User: What chemical problem does this site pose? The target is a HEAT repeat domain-containing protein from Cyanophyceae, possibly a single domain, and the binder is a nanobody.

Target: MAETKYYQQDIDWHQLIDQEKAMHATRQNFLNCQSRVDLIRKALQNPGERVTALQILNYLTLKERQSLFDELIKLASVGNSDIELVRSAILSFDKIWLLDNIENHTESLLENGTDEEYRRLLELYIQIDDGLTQRLVMKALQQSDIQIQEAGEDFENYLKTNQ

Starting nanobody: QVQLVESGGGLVQTGGSLRLSCAASGRTSSIPYKGWFRQAPGKEREFVSSIYWKSGGTFYANSVKGRFTISRDNAKNTVYLQMNSLKAEDTAVYYCAANPFSGFSPTKENFYVYWGQGTQVTVSS

Predicted structure:
């Protein structure tokens, strides 16, 4: 009957509310764990756990989030289904701190990488700062790999078009 | 290098049709989005339409939906804009443009970094 179906839909709604309250309590219990940063670091490496790990970063101290920055940069250097959430987590850091630190964390990835790493990191850099981006563009243009040079050309033209 | 050359512009009466072509050359087969912008006198340039080269997925500005159709010929590396039911407000310089950034919006001008010289379309009553 229509009334019975409505009653069942109301039960489903209140079950959702109860589960959200339980999830909040469980999250608070986890945040009290001494090993929370190490657990989150491992979770970032697992696609099935990554979204939850990215969402819970907002509840960590600044120092704790900074200790996970290298993992975030590695995830932002290659294509994956969660890359936009990873970028959001990186962009939530203070801009001055990002400018002082990001190049140290990307250096080895670029040295050992392909055009994939260049393009993914350039996509992040244009959201941070034009000067930072120009430095990576110049690095890309100096590489012998044609695909990396093309990434450099595309982003150089982005900067020229968007001044 | 990437070069885009438009053709097919001209004078047409209200209600008429025109087909624009954009011949792309250089490394253009790897560029994800190609499309059309237009600029009327005294106005800012605006998005008209674009096509994702890999899948053929299309995007249109609301002002042209149902009247304009974007298409492609992969073998000729050419983009077309079929413009039907033309109105006076469609009068503009039409630019072919290419966006090499697959992860960003296909409708935002700031991601289109390769541009043609433009072709004039004039719609008279």
């Amino acid at each position: 009957m229509a009334e019975t179906k409505y009653y069942q839909q109301d039960i489903d709604w209140h079950q959702l509310i109860d589960q959200e309250k339980a999830m909040h309590a469980t999250r608070q219990n986890f945040l009290n764990c001494q090993s929370r940063v190490d657990l989150i670091r491992k979770a970032l490496q697992n696609p099935g756990e990554r979204v939850t790990a990215l969402q819970i970063l907002n509840y960590l101290t600044l120092k704790e989030r900074q200790s996970l920055f290298d993992e975030l940069i590695k995830l932002a250097s290659v294509g994956n289904s969660d890359i936009e959430l990873v970028r959001s987590a990186i962009l939530s850091f203070d801009k001055i701190w990002l400018l002082d630190n990001i190049e140290n964390h990307t250096e080895s990835l670029l040295e050992n990488g392909t055009d994939e790493e260049y393009r993914r990191l350039l996509e992040l850099y244009i959201q941070i700062d034009d000067g930072l981006t120009q430095r990576l563009v110049m690095k890309a243009l100096q590489q012998s790999d044609i695909q990396i040079q093309e990434a450099g050309e595309d982003f150089e033209n982005y900067l020229k078009t968007n001044q | 290098q990437v070069q885009l050359v438009e053709s097919g512009g001209g004078l047409v009466q209200t209600g008429g049709s025109l087909r624009l072509s954009c011949a792309a050359s250089g490394r253009t087969s790897s560029i994800p989005y190609k499309g059309w912008f237009r600029q009327a006198p005294g106005k800012e340039r605006e998005f008209v339409s674009s096509i994702y080269w890999k899948s053929g997925g299309t995007f249109y500005a609301n002002s042209v939906k149902g009247r304009f159709t974007i298409s492609r010929d992969n073998a000729k590396n050419t983009v077309y804009l079929q413009m039907n039911s033309l109105k006076a407000e469609d009068t503009a310089v039409y630019y072919c443009a290419a966006n090499p950034f697959s992860g960003f919006s296909p409708t935002k001008e700031n991601f289109y970094v390769y541009w043609g010289q433009g072709t004039q379309v004039t719609v008279s009553s």

Model: The site is mostly helical and mixes charged side chains with hydrophobic ones, so a binder must cover nonpolar patches without leaving buried charges unpaired. The nanobody approaches with CDR3 (here residues 99 to 114) and CDR1 (here 27 to 32), numbered sequentially rather than by an antibody scheme. Every structure and every gain, loss or tie described is a computational estimate, not a measurement.

User: What about tyrosine in place of both Pro32 and Ser102? Neither makes steady contact with the target.

Model: Predicted affinity is essentially unchanged, so the starting nanobody remains the template for further mutations. Tyr32 hydrogen-bonds to the target's Arg120. Tyr102 lies against the target's Gly79, Ile83 and Arg120, bonds to the Asn80 backbone, and uses its own backbone to bond with Arg87 and Glu123. Why these additions bring no gain is unclear.

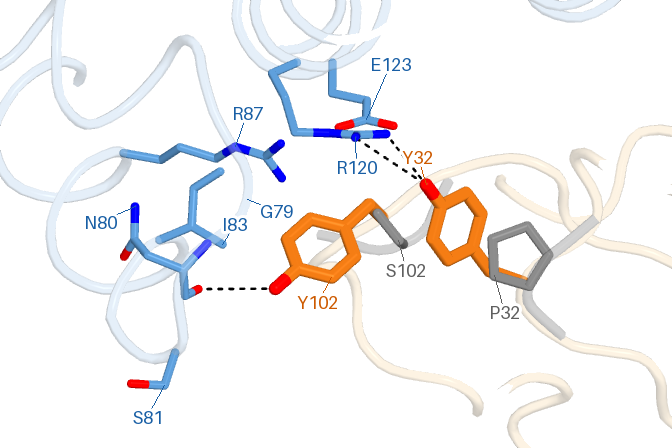
Tyrosines in place of Pro32 and Ser102 near the target's Asn80, Ile83 and Arg120, with old side chains gray, new ones orange and target residues blue. Here and below, any dashes link polar atoms that lie close in one sampled model; the text counts only contacts that most of the models share.

User: And asparagine in place of Ser30, with lysine in place of Asn110? Ser30 has no steady partner, while Asn110 makes a backbone hydrogen bond to the target's Asn162.

Model: This pair comes out ahead in the prediction and becomes the template. Lys110 keeps that bond and Asn30 finds no lasting partner, so the contacts don't explain the gain.

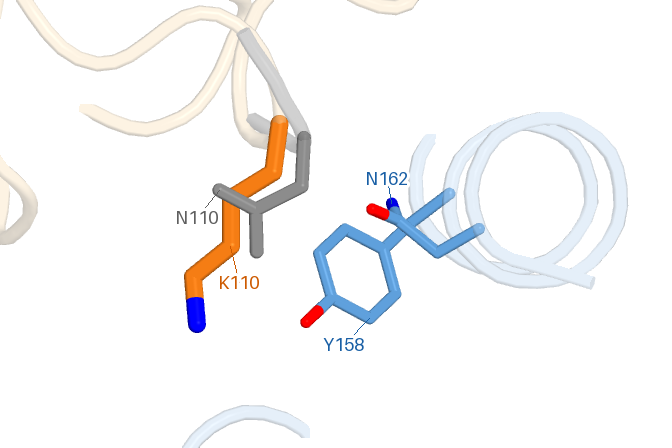
Lysine in place of Asn110, beside the target's Tyr158 and Asn162.

User: Tryptophan in place of Tyr112, and leucine in place of Tyr114? Tyr112 grazes the target's Thr161, and Tyr114 hydrogen-bonds to its Asp154 and Asn157.

Model: Predicted affinity is much lower, and no reliable binding arrangement emerges. Leucine's side chain cannot form hydrogen bonds, a plausible cause, though the bulky tryptophan may contribute.

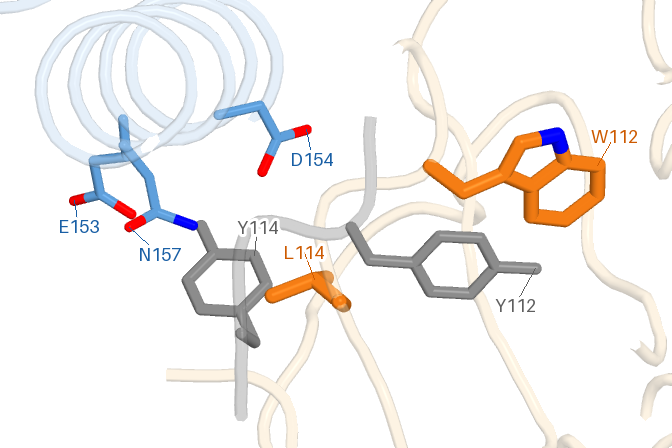
Tryptophan in place of Tyr112 and leucine in place of Tyr114, with the target's Asp154 and Asn157.

User: Suppose the step puts lysine in place of Arg27 and phenylalanine in place of Tyr114, the partner of the target's Asp154 and Asn157. Arg27 forms salt bridges with the target's Glu153 and Asp154, touches Glu150 and sits near the like-charged Arg119.

Model: That is predicted to weaken binding sharply, leaving the nanobody's placement uncertain. Lysine preserves the charge, whereas phenylalanine removes the hydroxyl, so I suspect position 114, although the mutations aren't separated here.

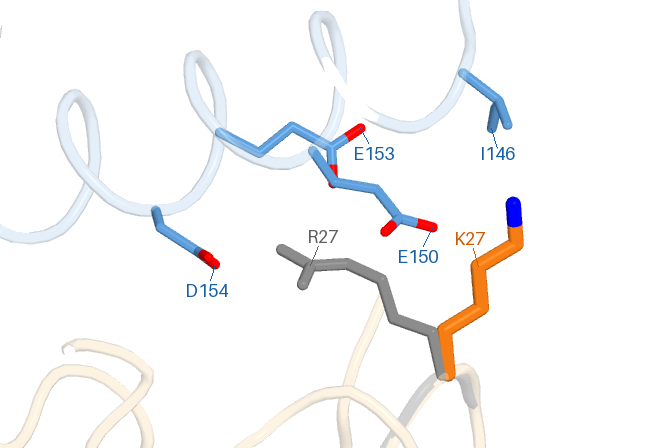
Lysine in place of Arg27, overlaid near the target's Glu150, Glu153 and Asp154.

User: What of lysine in place of Pro100 and histidine in place of Lys110? The proline rests on the target's Asp154, and Lys110 has the backbone bond to its Asn162.

Model: The result is a far poorer predicted binder, with no dependable model of the complex. A positive charge beside aspartate looks attractive, but proline's rigidity may hold CDR3 in shape. Histidine could also be responsible.

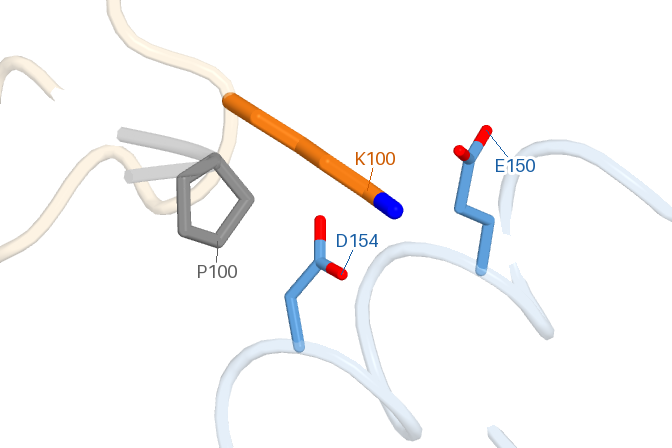
Lysine in place of Pro100, near the target's Glu150 and Asp154.

User: Now take tyrosine in place of Pro32 and Ser102, both lacking steady contacts, plus leucine in place of Phe104, which lies against the target's Glu123 and Ile126.

Model: Predicted affinity is higher, and all three mutations enter the template. Tyr102 makes the same contacts as before, while Tyr32 only brushes the target's Arg120. Leu104 covers the target's Glu123, Ile126 and Gln127. Nearby, Asn30, Phe101 and Phe111 reach the target's Arg119, Glu123 and Ile126, respectively. The smaller leucine may let the loop settle, but the template has also changed since the tyrosines were first tried, so it cannot take sole credit.

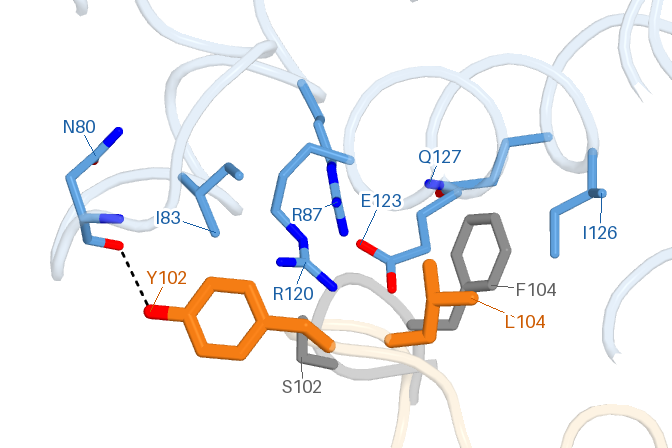
Tyrosine in place of Ser102 and leucine in place of Phe104, with the target's Ile83, Arg120, Glu123 and Ile126.

User: How about aspartate in place of Tyr102 and Tyr114, with asparagine in place of Gly103? Tyr102 covers the target's Gly79, Ile83 and Arg120, Tyr114 bonds to its Asp154 and Asn157, and Gly103 skims its Glu84 and Arg87.

Model: This falls far behind in the prediction, without a trustworthy docked structure. Two rings are lost, and the new negative charges would probably be repelled near the target's Glu123 and Asp154.

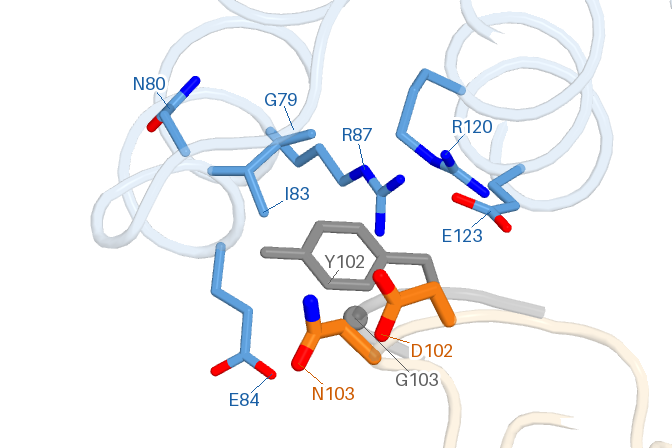
Aspartate in place of Tyr102 and asparagine in place of Gly103, with the target's Ile83, Arg87 and Glu123.

User: Isoleucine in place of Leu104, and leucine in place of Val113? Leu104 touches the target's Glu123, Ile126 and Gln127, and Val113 its Asn157 and Tyr158.

Model: Conservative as they look, these mutations are predicted to weaken binding greatly. Ile104 loses the target's Gln127, and Leu113 trades Asn157 for Asp154. Pro100 and Tyr114 stop packing against the target's Asp154, and Tyr114 loses its bond to Asn157. Altered branching may displace a closely fitted loop.

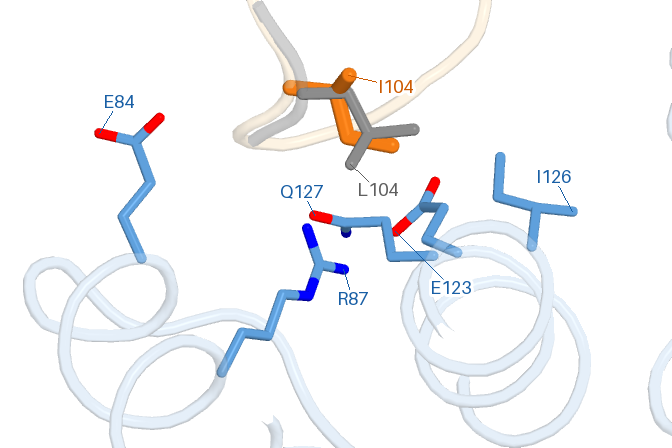
Isoleucine in place of Leu104, near the target's Glu123, Ile126 and Gln127.

User: Consider leucine in place of Phe101 and Tyr102, and glutamine in place of Phe111. On the target, Phe101 touches Glu123, Asp154, Phe155 and Tyr158, Tyr102 spans Gly79, Ile83 and Arg120, and Phe111 meets Ile126 and Tyr158.

Model: Predicted affinity is far lower. Leu101 loses the target's Asp154, Leu102 loses Gly79, Asn80 and Ile83, and Gln111 scarcely reaches Tyr158. Removing three rings likely leaves too much hydrophobic surface uncovered.

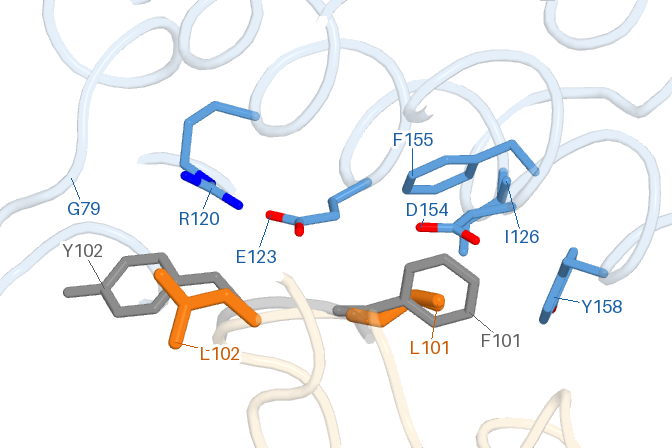
Leucines in place of Phe101 and Tyr102, with the target's Arg120, Phe155 and Tyr158.

User: What about lysine in place of Arg27, now salt-bridged to the target's Glu153, and phenylalanine in place of Tyr102, which bonds to the target's Asn80 backbone?

Model: The prediction is about level, and the template stands. Lys27 pairs with the target's Glu150 instead. Phe102 gives up the target's Gly79 and Asn80 but keeps Ile83, Arg120 and its backbone bonds, suggesting the ring matters more than the hydroxyl. Lysine's acceptance here also points toward Phe114 as the earlier problem.

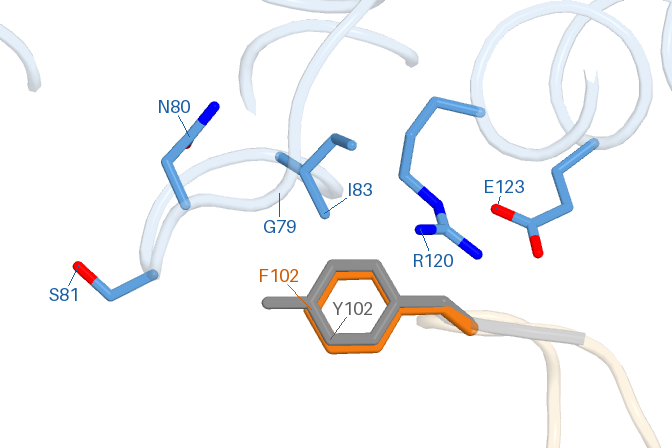
Phenylalanine in place of Tyr102, near the target's Asn80, Ile83 and Arg120.

User: Lysine in place of Gly103, which skims the target's Glu84 and Arg87, and histidine in place of Val113, which rests on its Asn157 and Tyr158?

Model: That makes a much poorer predicted binder. Lys103 gains the target's Ile83 and Glu84 and a backbone bond to Arg87, while His113 leaves Tyr158 and bonds to Thr161. However, Pro100, Leu104 and Lys110 each lose a contact, so the larger side chains may push the loop out of position.

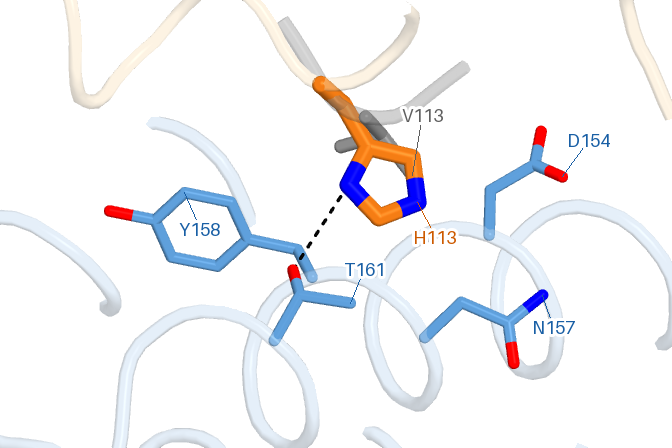
Histidine in place of Val113, with the target's Asn157, Tyr158 and Thr161.

User: Take tyrosine in place of Phe111, phenylalanine in place of Tyr112 and isoleucine in place of Val113. Phe111 touches the target's Ile126 and Tyr158, Val113 its Asn157 and Tyr158, and Tyr112 nothing steadily.

Model: Predicted affinity hardly moves, and none is kept. Tyr111 retains both partners and Phe112 has none. Ile113 shifts from the target's Asn157 to Asp154, and Tyr114 loses its Asn157 bond. Preserved packing around the target's Tyr158 may be enough.

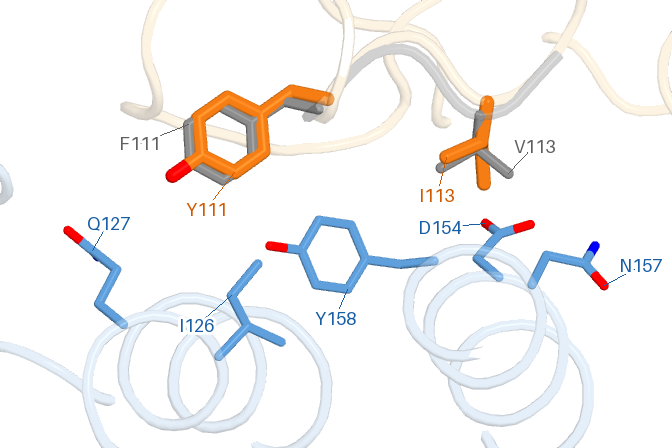
Tyrosine in place of Phe111 and isoleucine in place of Val113, around the target's Ile126 and Tyr158.

User: And glutamate in place of Arg27, with tyrosine in place of Asn30 and Phe101? These touch, respectively, the target's Glu150 and Glu153, its Arg119, and its patch around Phe155.

Model: This step is predicted to weaken binding severely, and the complex cannot be modelled with confidence. Glutamate would face an acidic cluster, making repulsion likely, though either tyrosine might also crowd the interface.

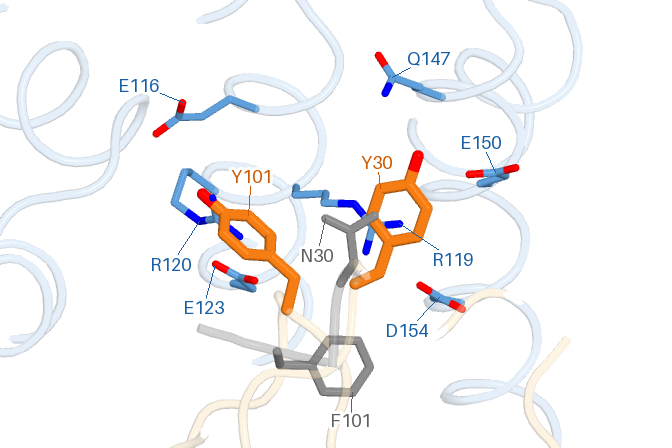
Tyrosines in place of Asn30 and Phe101, overlaid near the target's Arg119, Glu123 and Asp154.

User: Arginine in place of Gly103, lysine in place of Leu104 and leucine in place of Phe111? Gly103 skims the target's Glu84 and Arg87, while the other two share its Ile126.

Model: The trio comes out far behind in the prediction. Arg103 touches the target's Ile83, Lys104 bonds to Gln127 but approaches the positive Arg87, and Leu111 barely reaches Tyr158. Neither 104 nor 111 still covers the target's Ile126, so lost packing and repulsion probably combine.

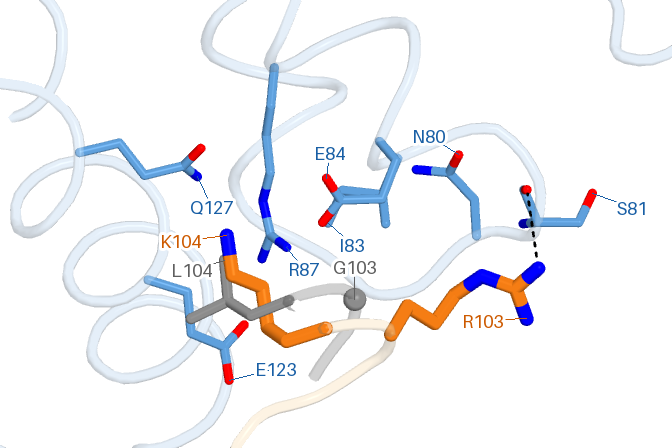
Arginine in place of Gly103 and lysine in place of Leu104, with the target's Ile83, Arg87 and Gln127.

User: What about phenylalanine in place of Tyr102, beside the target's Asn80 and Ile83, and isoleucine in place of Val113, beside its Asn157 and Tyr158?

Model: Predicted affinity is about the same, so the template holds. The hydrogen bonds to the target's Asn80 and Asn157 disappear, but packing on Ile83, Arg120 and Tyr158 remains. Those two bonds seem dispensable.

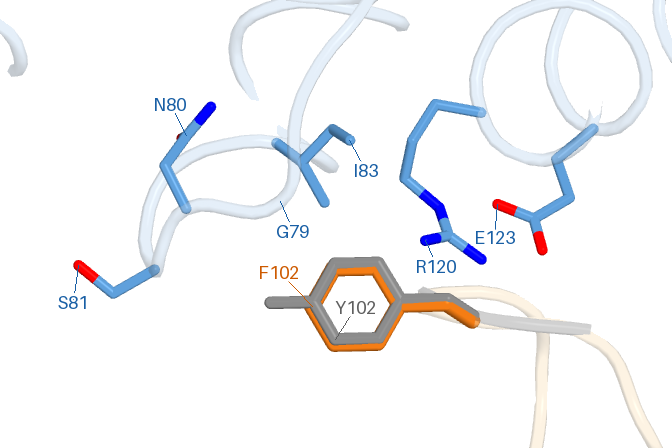
Phenylalanine in place of Tyr102, with the target's Gly79, Asn80 and Ile83.

User: Threonine in place of Tyr102, which covers the target's Gly79, Ile83 and Arg120, and methionine in place of Phe111, which meets its Ile126 and Tyr158?

Model: This is a poorer predicted binder. Met111 keeps both partners. Thr102 retains its backbone bonds and the target's Arg120 but loses Gly79, Asn80 and Ile83. The missing ring at 102 is a plausible cause, though methionine may also fit less snugly.

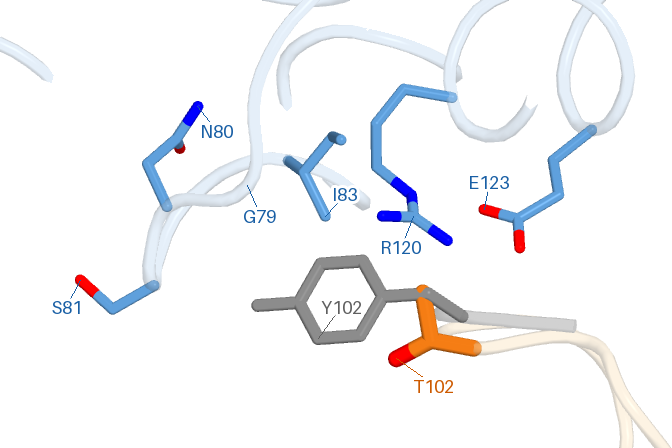
Threonine in place of Tyr102, near the target's Ile83, Arg120 and Glu123.

User: And histidine in place of Asn99, which has no steady contact, with tyrosine in place of Phe111, against the target's Ile126 and Tyr158?

Model: The pair is predicted to strengthen binding and becomes the template. Tyr111 keeps the same partners and His99 gains none, so contacts offer no explanation. Histidine might support the loop internally, but it is never tried alone.

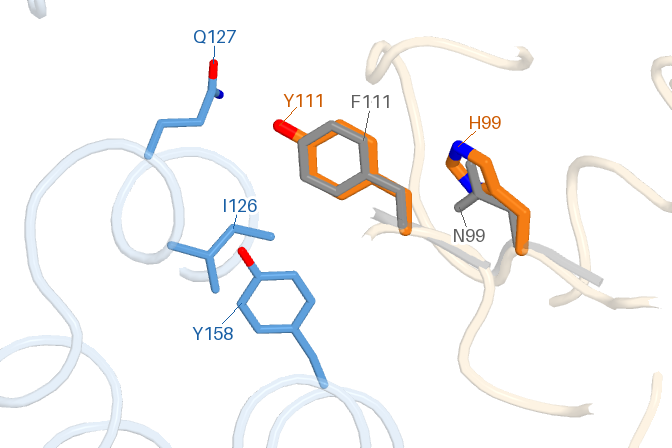
Histidine in place of Asn99 and tyrosine in place of Phe111, with the target's Ile126, Gln127 and Tyr158.

User: Which design is best overall, and what does this target want?

Model: That latest template is a far better predicted binder than the start, with a confidently modelled interface. It carries Asn30, Tyr32, His99, Tyr102, Leu104, Lys110 and Tyr111.

Final nanobody: QVQLVESGGGLVQTGGSLRLSCAASGRTSNIYYKGWFRQAPGKEREFVSSIYWKSGGTFYANSVKGRFTISRDNAKNTVYLQMNSLKAEDTAVYYCAAHPFYGLSPTKEKYYVYWGQGTQVTVSS

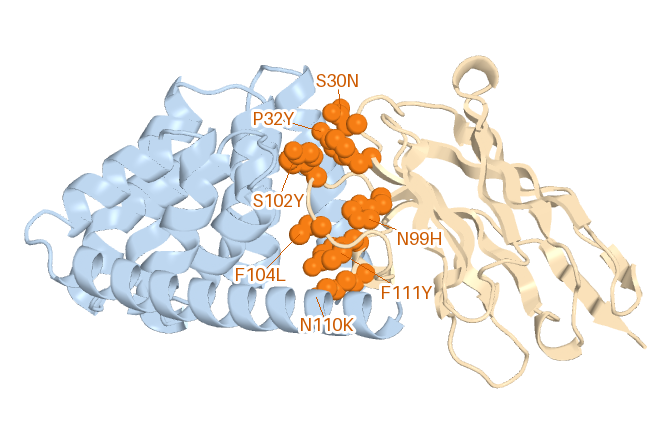
The final complex, with the target pale blue, the nanobody pale orange and side chains that differ from the start as orange spheres.

Since mutations come in groups, preferences for single positions are inferences. The predictions favor aromatic rings in CDR3: Phe101 against the target's Phe155 and Tyr158, tyrosine or phenylalanine at 102 against Ile83 and Arg120, and either ring at 111 between Ile126 and Tyr158. They favor leucine at 104, valine or isoleucine at 113, and retaining Pro100 and Gly103. Among the polar contacts, they favor Tyr114 bonding to the target's Asp154 and a positive side chain at 27 facing its acidic cluster. They disfavor negative charges near that cluster, lysine at 104, large side chains at 103 and stripping away the rings.